# A nanobody against cytidine deaminase, residue by residue

The starting design is a 116-residue nanobody that sits against a mostly helical face of cytidine deaminase from Eubacteriales.

Starting design: QLQLVESGGGLVQAGGSLRLSCTASGSPYAMGWFRQGPGKEREFVAVIFISSGLKYYVDSVKGRFTISRDNAKNTLYLQMNSLKSEDTAVYYCAAKLYGDDDFTYWGKGTRVTVSS

Target: MDEKLIEDSITLARLMRDRAYVPYSHFPVGAVLAGDNGQLYGGCNVENSSFGLTNCAERTALFRAVAEGCKSFQLLVLTTVRKEAVTPCGACRQVLTEFAKELPVLYVNDDGERVWMDLTVLFPQAFALLDSNEKKEKSD

Co-folded model of the target and the binder:
Amino acid sequence: MDEKLIEDSITLARLMRDRAYVPYSHFPVGAVLAGDNGQLYGGCNVENSSFGLTNCAERTALFRAVAEGCKSFQLLVLTTVRKEAVTPCGACRQVLTEFAKELPVLYVNDDGERVWMDLTVLFPQAFALLDSNEKKEKSD
Amino acid sequence: QLQLVESGGGLVQAGGSLRLSCTASGSPYAMGWFRQGPGKEREFVAVIFISSGLKYYVDSVKGRFTISRDNAKNTLYLQMNSLKSEDTAVYYCAAKLYGDDDFTYWGKGTRVTVSS
């Protein structure tokens, strides 16, 4: 993966984090989806007083990307203002899996420490019913 | 070290245009424009990534503002069209080096006032 793409995505994610609408949690999150077309799509969380209507940063980035004509992605970057890694929630994992079966996820904390994850590790059973014959056996 | 010098601010009526310039020394990884309106926090406006050529704008200025760079003059521009009163702010040129987490080099700012 191109280090320039990673640095550009981190930089934009931090800019998007600063634009978050978080009057209830005070926990801004920035996200960038890097498209296979070489474009970057930013998002930030947008909270609502009805907490079930709050929209996560990564879904905001995805909806922007799809609306702008990009449905194929090579990287998701997440950044917050804290040290703890934040993984996409279950709803966001399901939504992201619709467009990418293998998606590297990079979390960058406020100190610049990088934590790599893969969407398949986080949500390995999305859409397994479409290809049940791929499973050889359950591990564990 | 990077040195950044802005120019081009002024008073303009709504619907008008201005072009801001920022002359940079050295070789930044990314350059951008930020602004701070009266009683507001400084906010991102536009960024250009020097090596990739990618540009990104805050949604409120998309279609009205254009960021560009003249590599020969090492000069960053912000063309501001269809100006609105909410664009009134001090505009700052900023730069970051490769590997920095944040923009660490800042100009002194140039004032833009949009009258109705």

All structures and outcomes here come from computer modelling of the interface, and none has been checked by experiment. Residues are numbered sequentially along each chain, not by an antibody scheme.

The binder covers the target's first helix. Binder Y29, S51 and S52 meet its polar beginning, around K4 and D8, while binder F34, F44, F49 and F103 lie farther along, over T11 and L15. Salt bridges surround this patch, including binder D102 to target R14 and binder D59 to target R64.

## The first helix and its neighbouring strand

Step 1. What does Y56L do to the starting design?

Result: Predicted binding is weaker, so the starting design stays. Binder Y56 rests against target L12 and M16. Leucine is also hydrophobic, but the model finds no reliable placement for the variant, perhaps because the shorter side chain cannot cover the same surface.

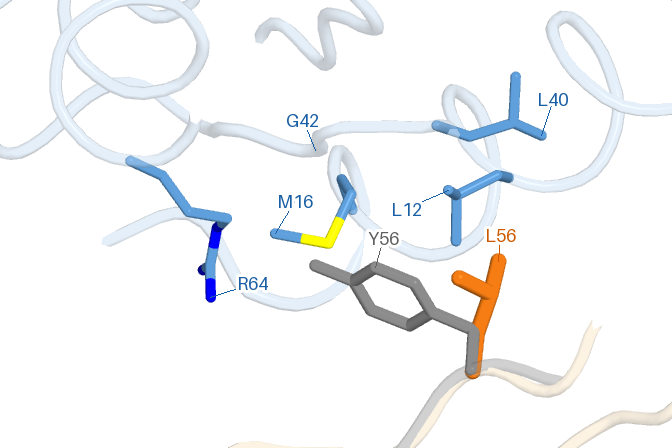
Y56L is laid onto the earlier pose near target L12 and M16, with the old side chain gray, the new one orange and target residues blue. Dashes in these pictures mark polar contacts in a single prediction; the discussion ignores those that don't recur across predictions.

Step 2. How does the design fare with S52T+Y98T?

Result: It ranks lower, and neither replacement is kept. Binder S52 hydrogen-bonds to target D8, and binder Y98 lies against target E7. The variant's pose is too uncertain to show what either threonine does, and their effects cannot be separated.

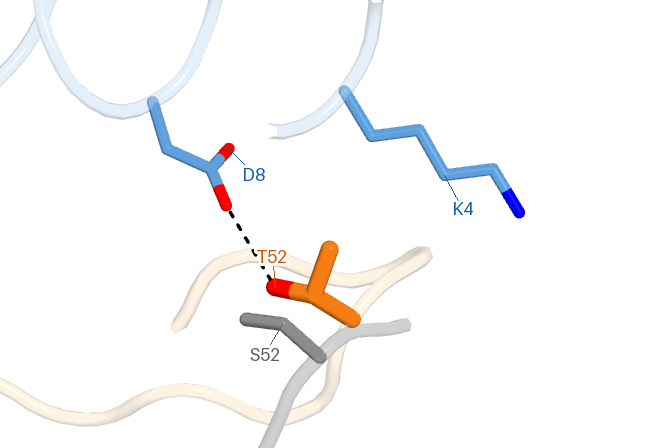
S52T is shown beside target K4 and D8.

Step 3. What happens with S51E?

Result: The design is far more likely to bind, by the model, and becomes the best design so far. Binder S51 touches and hydrogen-bonds to target K4, whereas the glutamate keeps the contact without the bond. Contacts alone do not explain the gain, though a negative side chain plausibly suits the positive lysine.

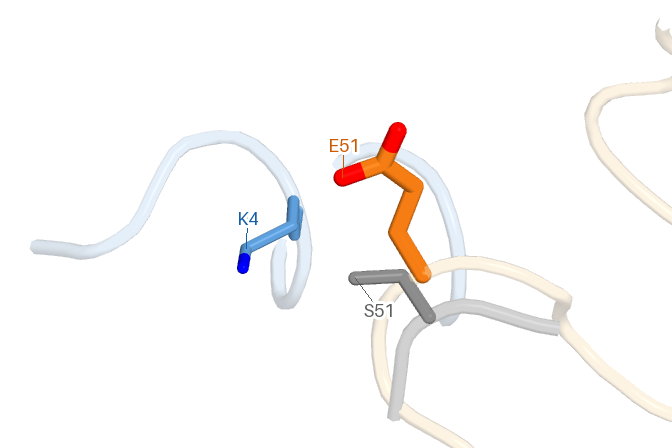
S51E is shown next to target K4.

Step 4. With E51 in place, what follows from E51D+L54Q?

Result: Predicted binding is much weaker, and the pair is dropped. Binder E51 leans on target K4 and binder L54 on target L40, in a neighbouring strand. The variant has no dependable pose. Aspartate shortens the reach toward the lysine and glutamine brings a polar group to a hydrophobic contact, so either could be responsible.

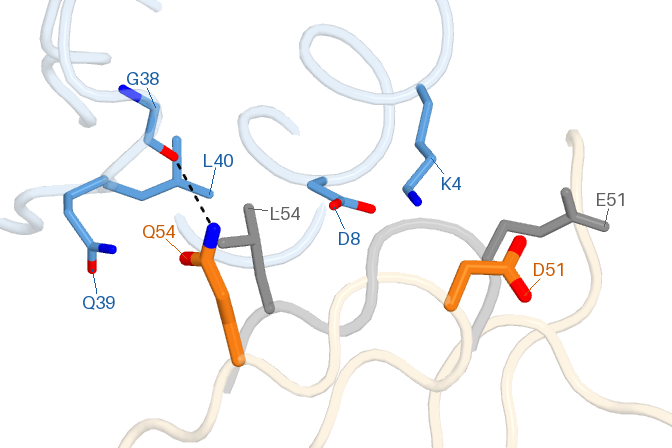
E51D+L54Q is shown with target K4, D8 and L40.

## The loops around target K4, E7 and D8

Step 5. What is the effect of G99S?

Result: The design ranks about the same, and glycine stays. The backbone of binder G99 hydrogen-bonds to target E7, while serine makes no consistent contact with the target. That bond therefore seems to contribute little.

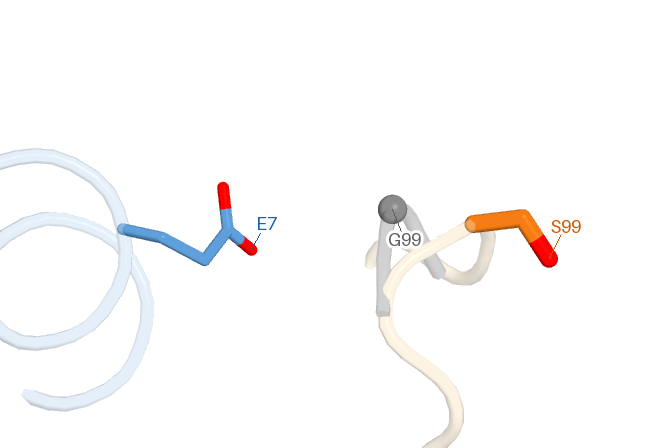
G99S is shown near target E7.

Step 6. How does Y29N+E51D compare with the best design so far?

Result: It is expected to be a far weaker binder and is set aside. Binder Y29 lies against target E7 and hydrogen-bonds to target D8 and the backbone of K4, whereas the smaller asparagine only grazes E7 and D8. Hydrogen bonds from binder S52 to target D8 and from binder Y98 to target E3 also disappear. Binder D51 does form a salt bridge with target K4, so that pairing is not enough to sustain the design. The contacts point toward the lost tyrosine, but neither replacement is tested alone.

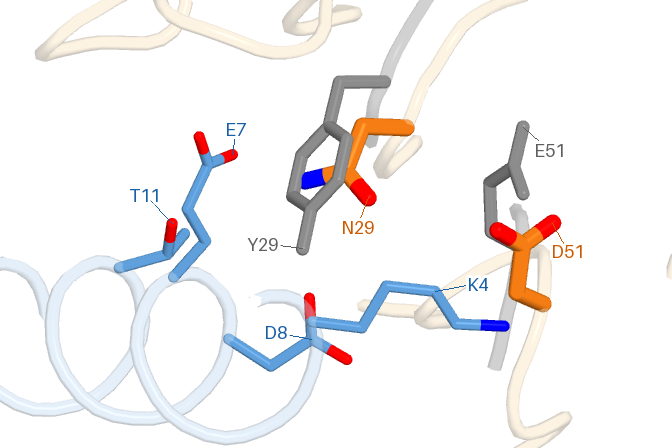
Y29N+E51D is shown among target K4, E7, D8 and T11.

Step 7. What comes of removing the hydroxyl groups with Y29F+Y56F?

Result: The design ranks far lower, and both tyrosines stay. In the best design so far, binder Y29 hydrogen-bonds to target K4 and D8, while binder Y56 touches target L12 and bonds to the backbone of target G42. Phenylalanine's side chain cannot make such bonds. This may explain why the model cannot settle on a pose, though it leaves open which position matters more.

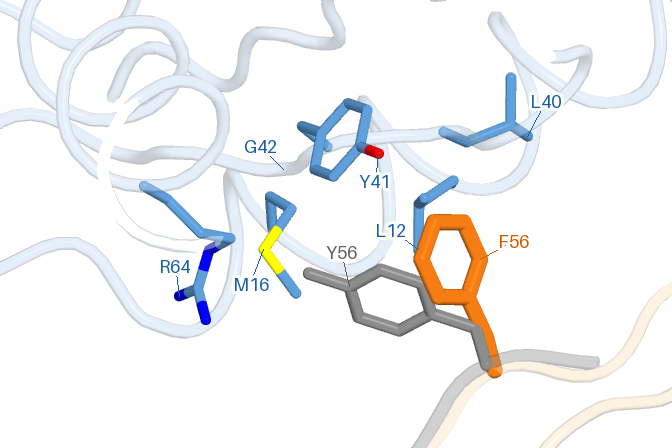
Y56F is overlaid on the earlier pose near target L12, L40 and G42.

Step 8. Where does E51S+G99S leave the design?

Result: It is much less likely to bind, by the model, and is not kept. Binder E51's contact with target K4 and binder G99's bond to target E7 give way to an uncertain pose. Since G99S alone makes little difference in step 5, the return to serine at position 51 is the likely cause, in agreement with step 3.

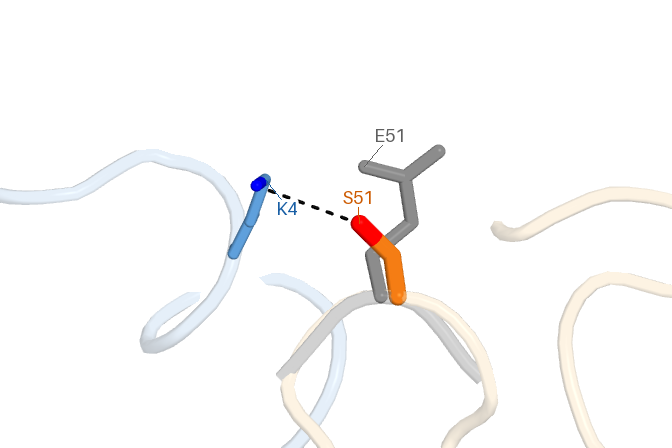
E51S is shown beside target K4.

Step 9. What does lengthening an acidic side chain with D100E do?

Result: Predicted binding is essentially unchanged, and aspartate stays. Binder D100 only brushes target E7, as does the glutamate. A position so marginal to the interface probably has little reason to prefer one acid.

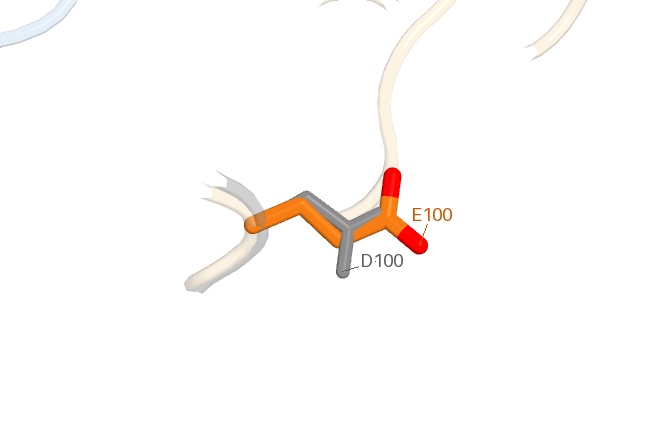
D100E is shown with no target residue close enough to be drawn.

## Along the helix, from target K4 to L15

Step 10. How does the design respond to E51I+D102Q?

Result: It ranks far lower, so both acids are retained. Binder E51 sits against target K4, and binder D102 forms a salt bridge with target R14. The variant cannot be placed reliably. Each replacement removes a negative charge facing a positive one, a plausible cost at either site.

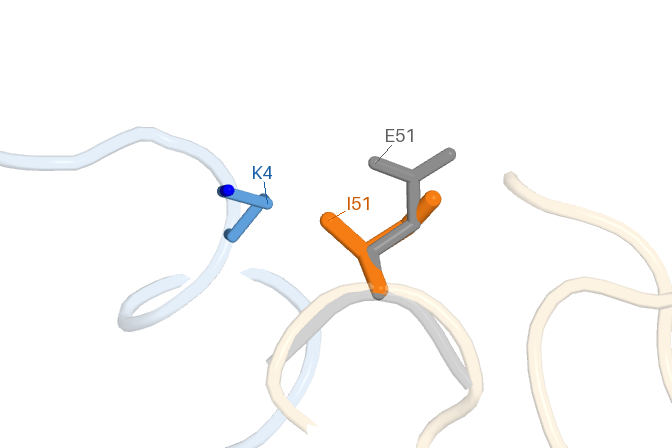
E51I is laid onto the earlier pose beside target K4.

Step 11. What happens with D102Y+F103V?

Result: A much weaker binder is expected, and the pair is dropped. Binder D102 pairs with target R14, and binder F103 covers target T11 and L15. With no trustworthy pose for the variant, the reasons are inferred: tyrosine lacks the charge for the salt bridge, and valine may be too small to fill the ring's place.

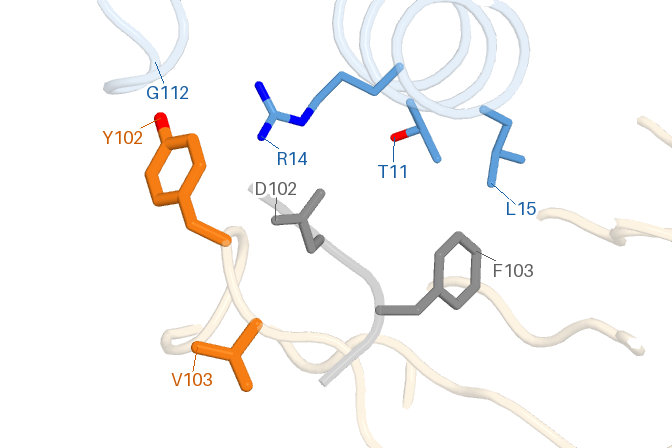
D102Y+F103V is overlaid on the earlier pose near target T11, R14 and L15.

Step 12. What does exchanging one ring for another with F49H do?

Result: Predicted binding is far weaker, and phenylalanine stays. Binder F49 presses against target D8 and T11, while the histidine variant finds no convincing placement. Although those target residues are polar, this single replacement suggests that a large nonpolar ring fits against them better than a smaller, polar one.

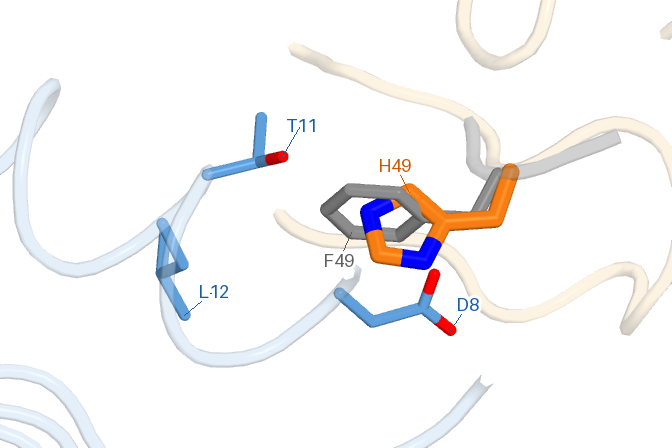
F49H is laid onto the earlier pose near target D8, T11 and L12.

Step 13. How does Y29R+K96Y fare?

Result: The model makes it far less likely to bind, and it is not carried forward. Binder Y29 sits among target K4, E7 and D8, and binder K96 forms a salt bridge with E7. The new pose is unresolved. Arginine might suit the acids but would also lie near the target's lysine, and tyrosine at 96 gives up a charge pair.

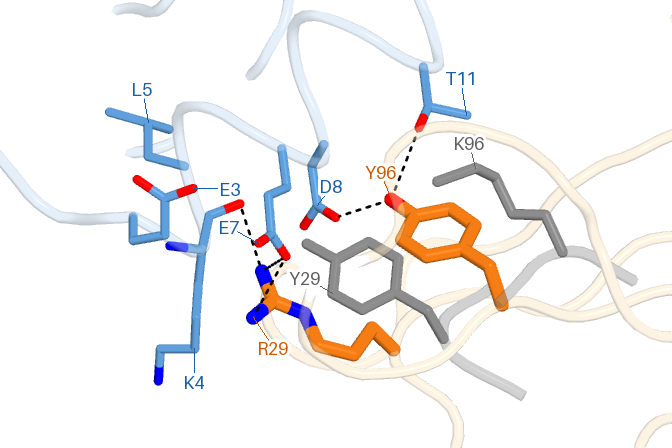
Y29R+K96Y is shown with target K4, E7, D8 and T11.

Step 14. What is the effect of F49L+D101G?

Result: The variant ranks far below the best design so far and is discarded. Binder F49 covers target D8 and T11, and the backbone of binder D101 hydrogen-bonds to target R14. The new contacts cannot be read with confidence. Leucine lacks the ring's flat face, and glycine, though capable of the backbone bond, may loosen the loop.

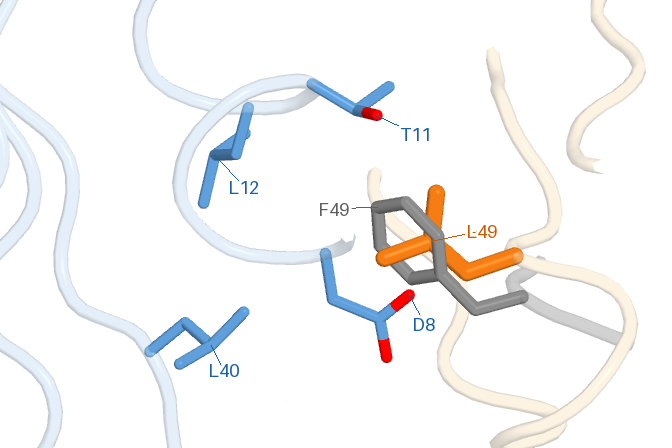
F49L is shown near target D8, T11, L12 and L40.

Step 15. What follows from placing arginines with Y29R+Y56R?

Result: Binding is predicted to be much weaker, so the tyrosines remain. Binder Y29 engages target K4, E7 and D8, and binder Y56 meets target L12 and G42. No clear pose emerges for the variant. Flexible, charged side chains may be poor substitutes for these rings, particularly beside the hydrophobic L12.

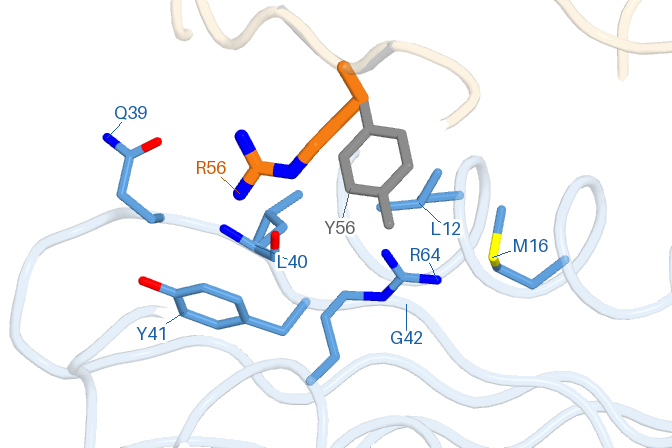
Y56R is overlaid on the earlier pose near target L12, M16, G42 and R64.

## The flanks at target E7, L40 and R14

Step 16. How does the design fare with Y29H+Y98E?

Result: Predicted binding is stronger, making this the best design so far. Binder H29 loses the tyrosine's bond to the target K4 backbone, but lies against target E7 and D8 and still hydrogen-bonds to D8. Unlike asparagine, phenylalanine or arginine, histidine combines an aromatic ring with hydrogen bonding, which may be what this site favors.

Binder E98 gives up the tyrosine's bond to target E3 and its packing against target E7, and puts a negative charge near that acid. These contacts do not explain the gain, and neither replacement can be credited alone.

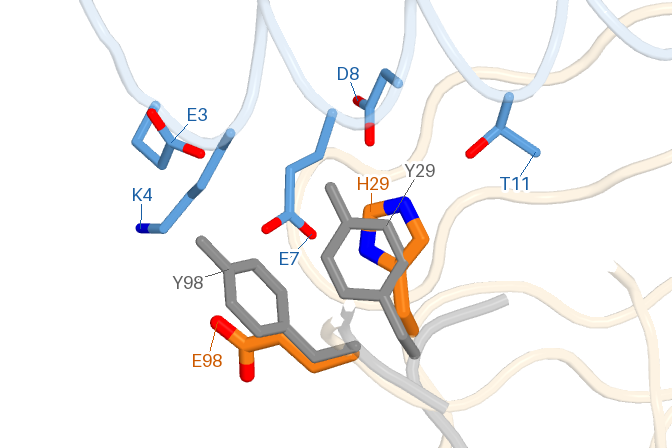
Y29H+Y98E is shown among target E3, K4, E7 and D8.

Step 17. With H29, E51 and E98 in place, what does S52T+L54I do?

Result: The design ranks higher, and both replacements are carried forward. Binder T52 keeps the hydrogen bond to target D8 and adds contact with target K4, plausibly through its extra methyl group. Binder I54 rests on target L40, as leucine does.

Elsewhere, binder H29 stops packing against target D8, binder Y56 loses a hydrogen bond to target R64, and binder D59 comes near the similarly charged target E68. S52T also appears in the lower-ranked pair of step 2, so any benefit from it may depend on the accompanying residues.

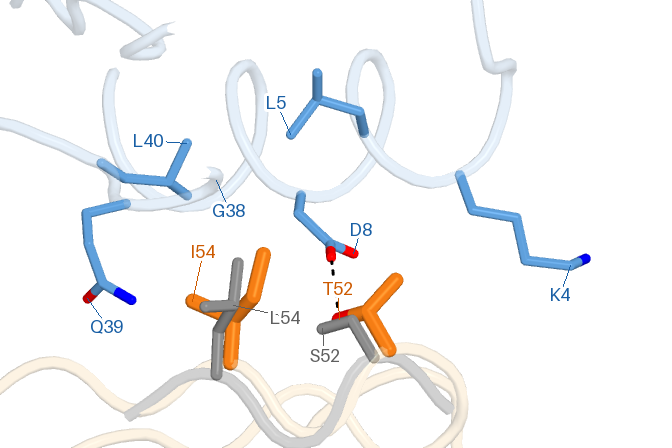
S52T+L54I is shown with target K4, D8 and L40.

Step 18. What comes of placing leucines with D101L+F103L?

Result: The variant is expected to bind far more weakly and is not kept. Binder L101 retains the backbone bond to target R14 and gains contact with target E7 and I10. Binder L103, however, has no lasting contact where phenylalanine covers target T11 and L15. Among other shifts, binder H29 moves its hydrogen bond from target D8 to T11. Losing the ring is a likely cause, though it is not isolated.

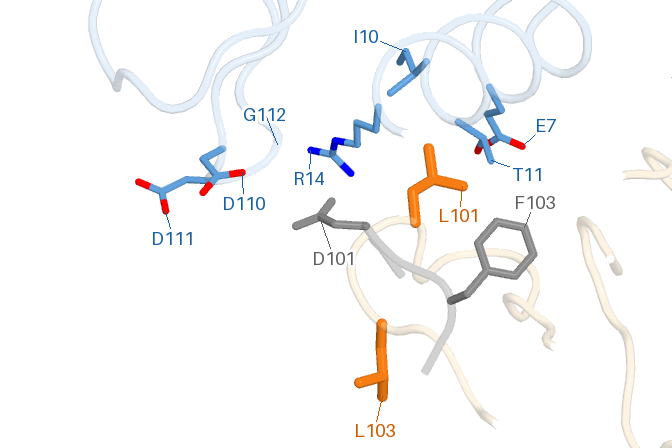
D101L+F103L is shown near target E7, I10, T11 and R14.

## The whole interface

The best design overall comes from step 17. It carries Y29H+S51E+S52T+L54I+Y98E, ranks far higher than the start and has a confidently predicted interface.

Final design: QLQLVESGGGLVQAGGSLRLSCTASGSPHAMGWFRQGPGKEREFVAVIFIETGIKYYVDSVKGRFTISRDNAKNTLYLQMNSLKSEDTAVYYCAAKLEGDDDFTYWGKGTRVTVSS

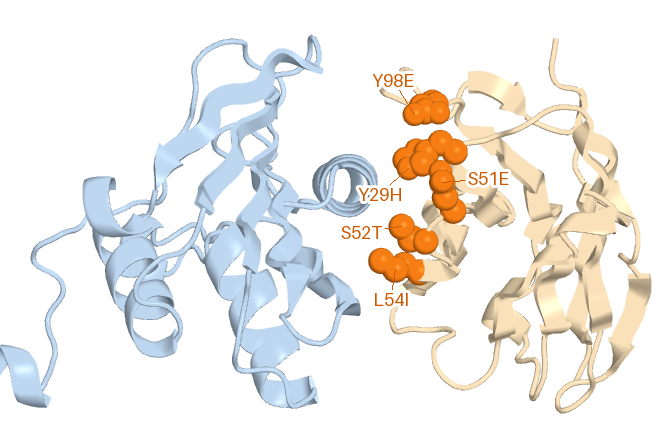
The whole complex is shown with the target pale blue, the binder pale orange and the side chains that differ from the start as orange spheres.

At the beginning of the target's helix, the predictions favor glutamate at binder position 51, which forms a salt bridge with target K4 in the final design and is the only gain traced to a single replacement. Target D8 appears to suit a hydrogen-bonding ring, histidine or tyrosine, at binder position 29 and a small hydroxyl side chain at 52.

Across the middle, they favor aromatic residues: binder F49 against target D8 and T11, binder Y56 against target L12 and L40, and binder F103 against target T11 and L15. Isoleucine or leucine suits binder position 54, beside target L40. Around the edge, the final design pairs binder D102, D59 and K62 with target R14, R64 and E68 respectively, although none is tested alone. Binder positions 99 and 100 tolerate the modest replacements tried.

The clearest things to avoid in the binder are serine at 51, histidine at 49 and leucine at 56. With less certainty, because the evidence comes from paired replacements, the predictions also favor keeping the rings at 29 and 103, the hydrophobic side chain at 54, the lysine at 96 and the negative charge at 102.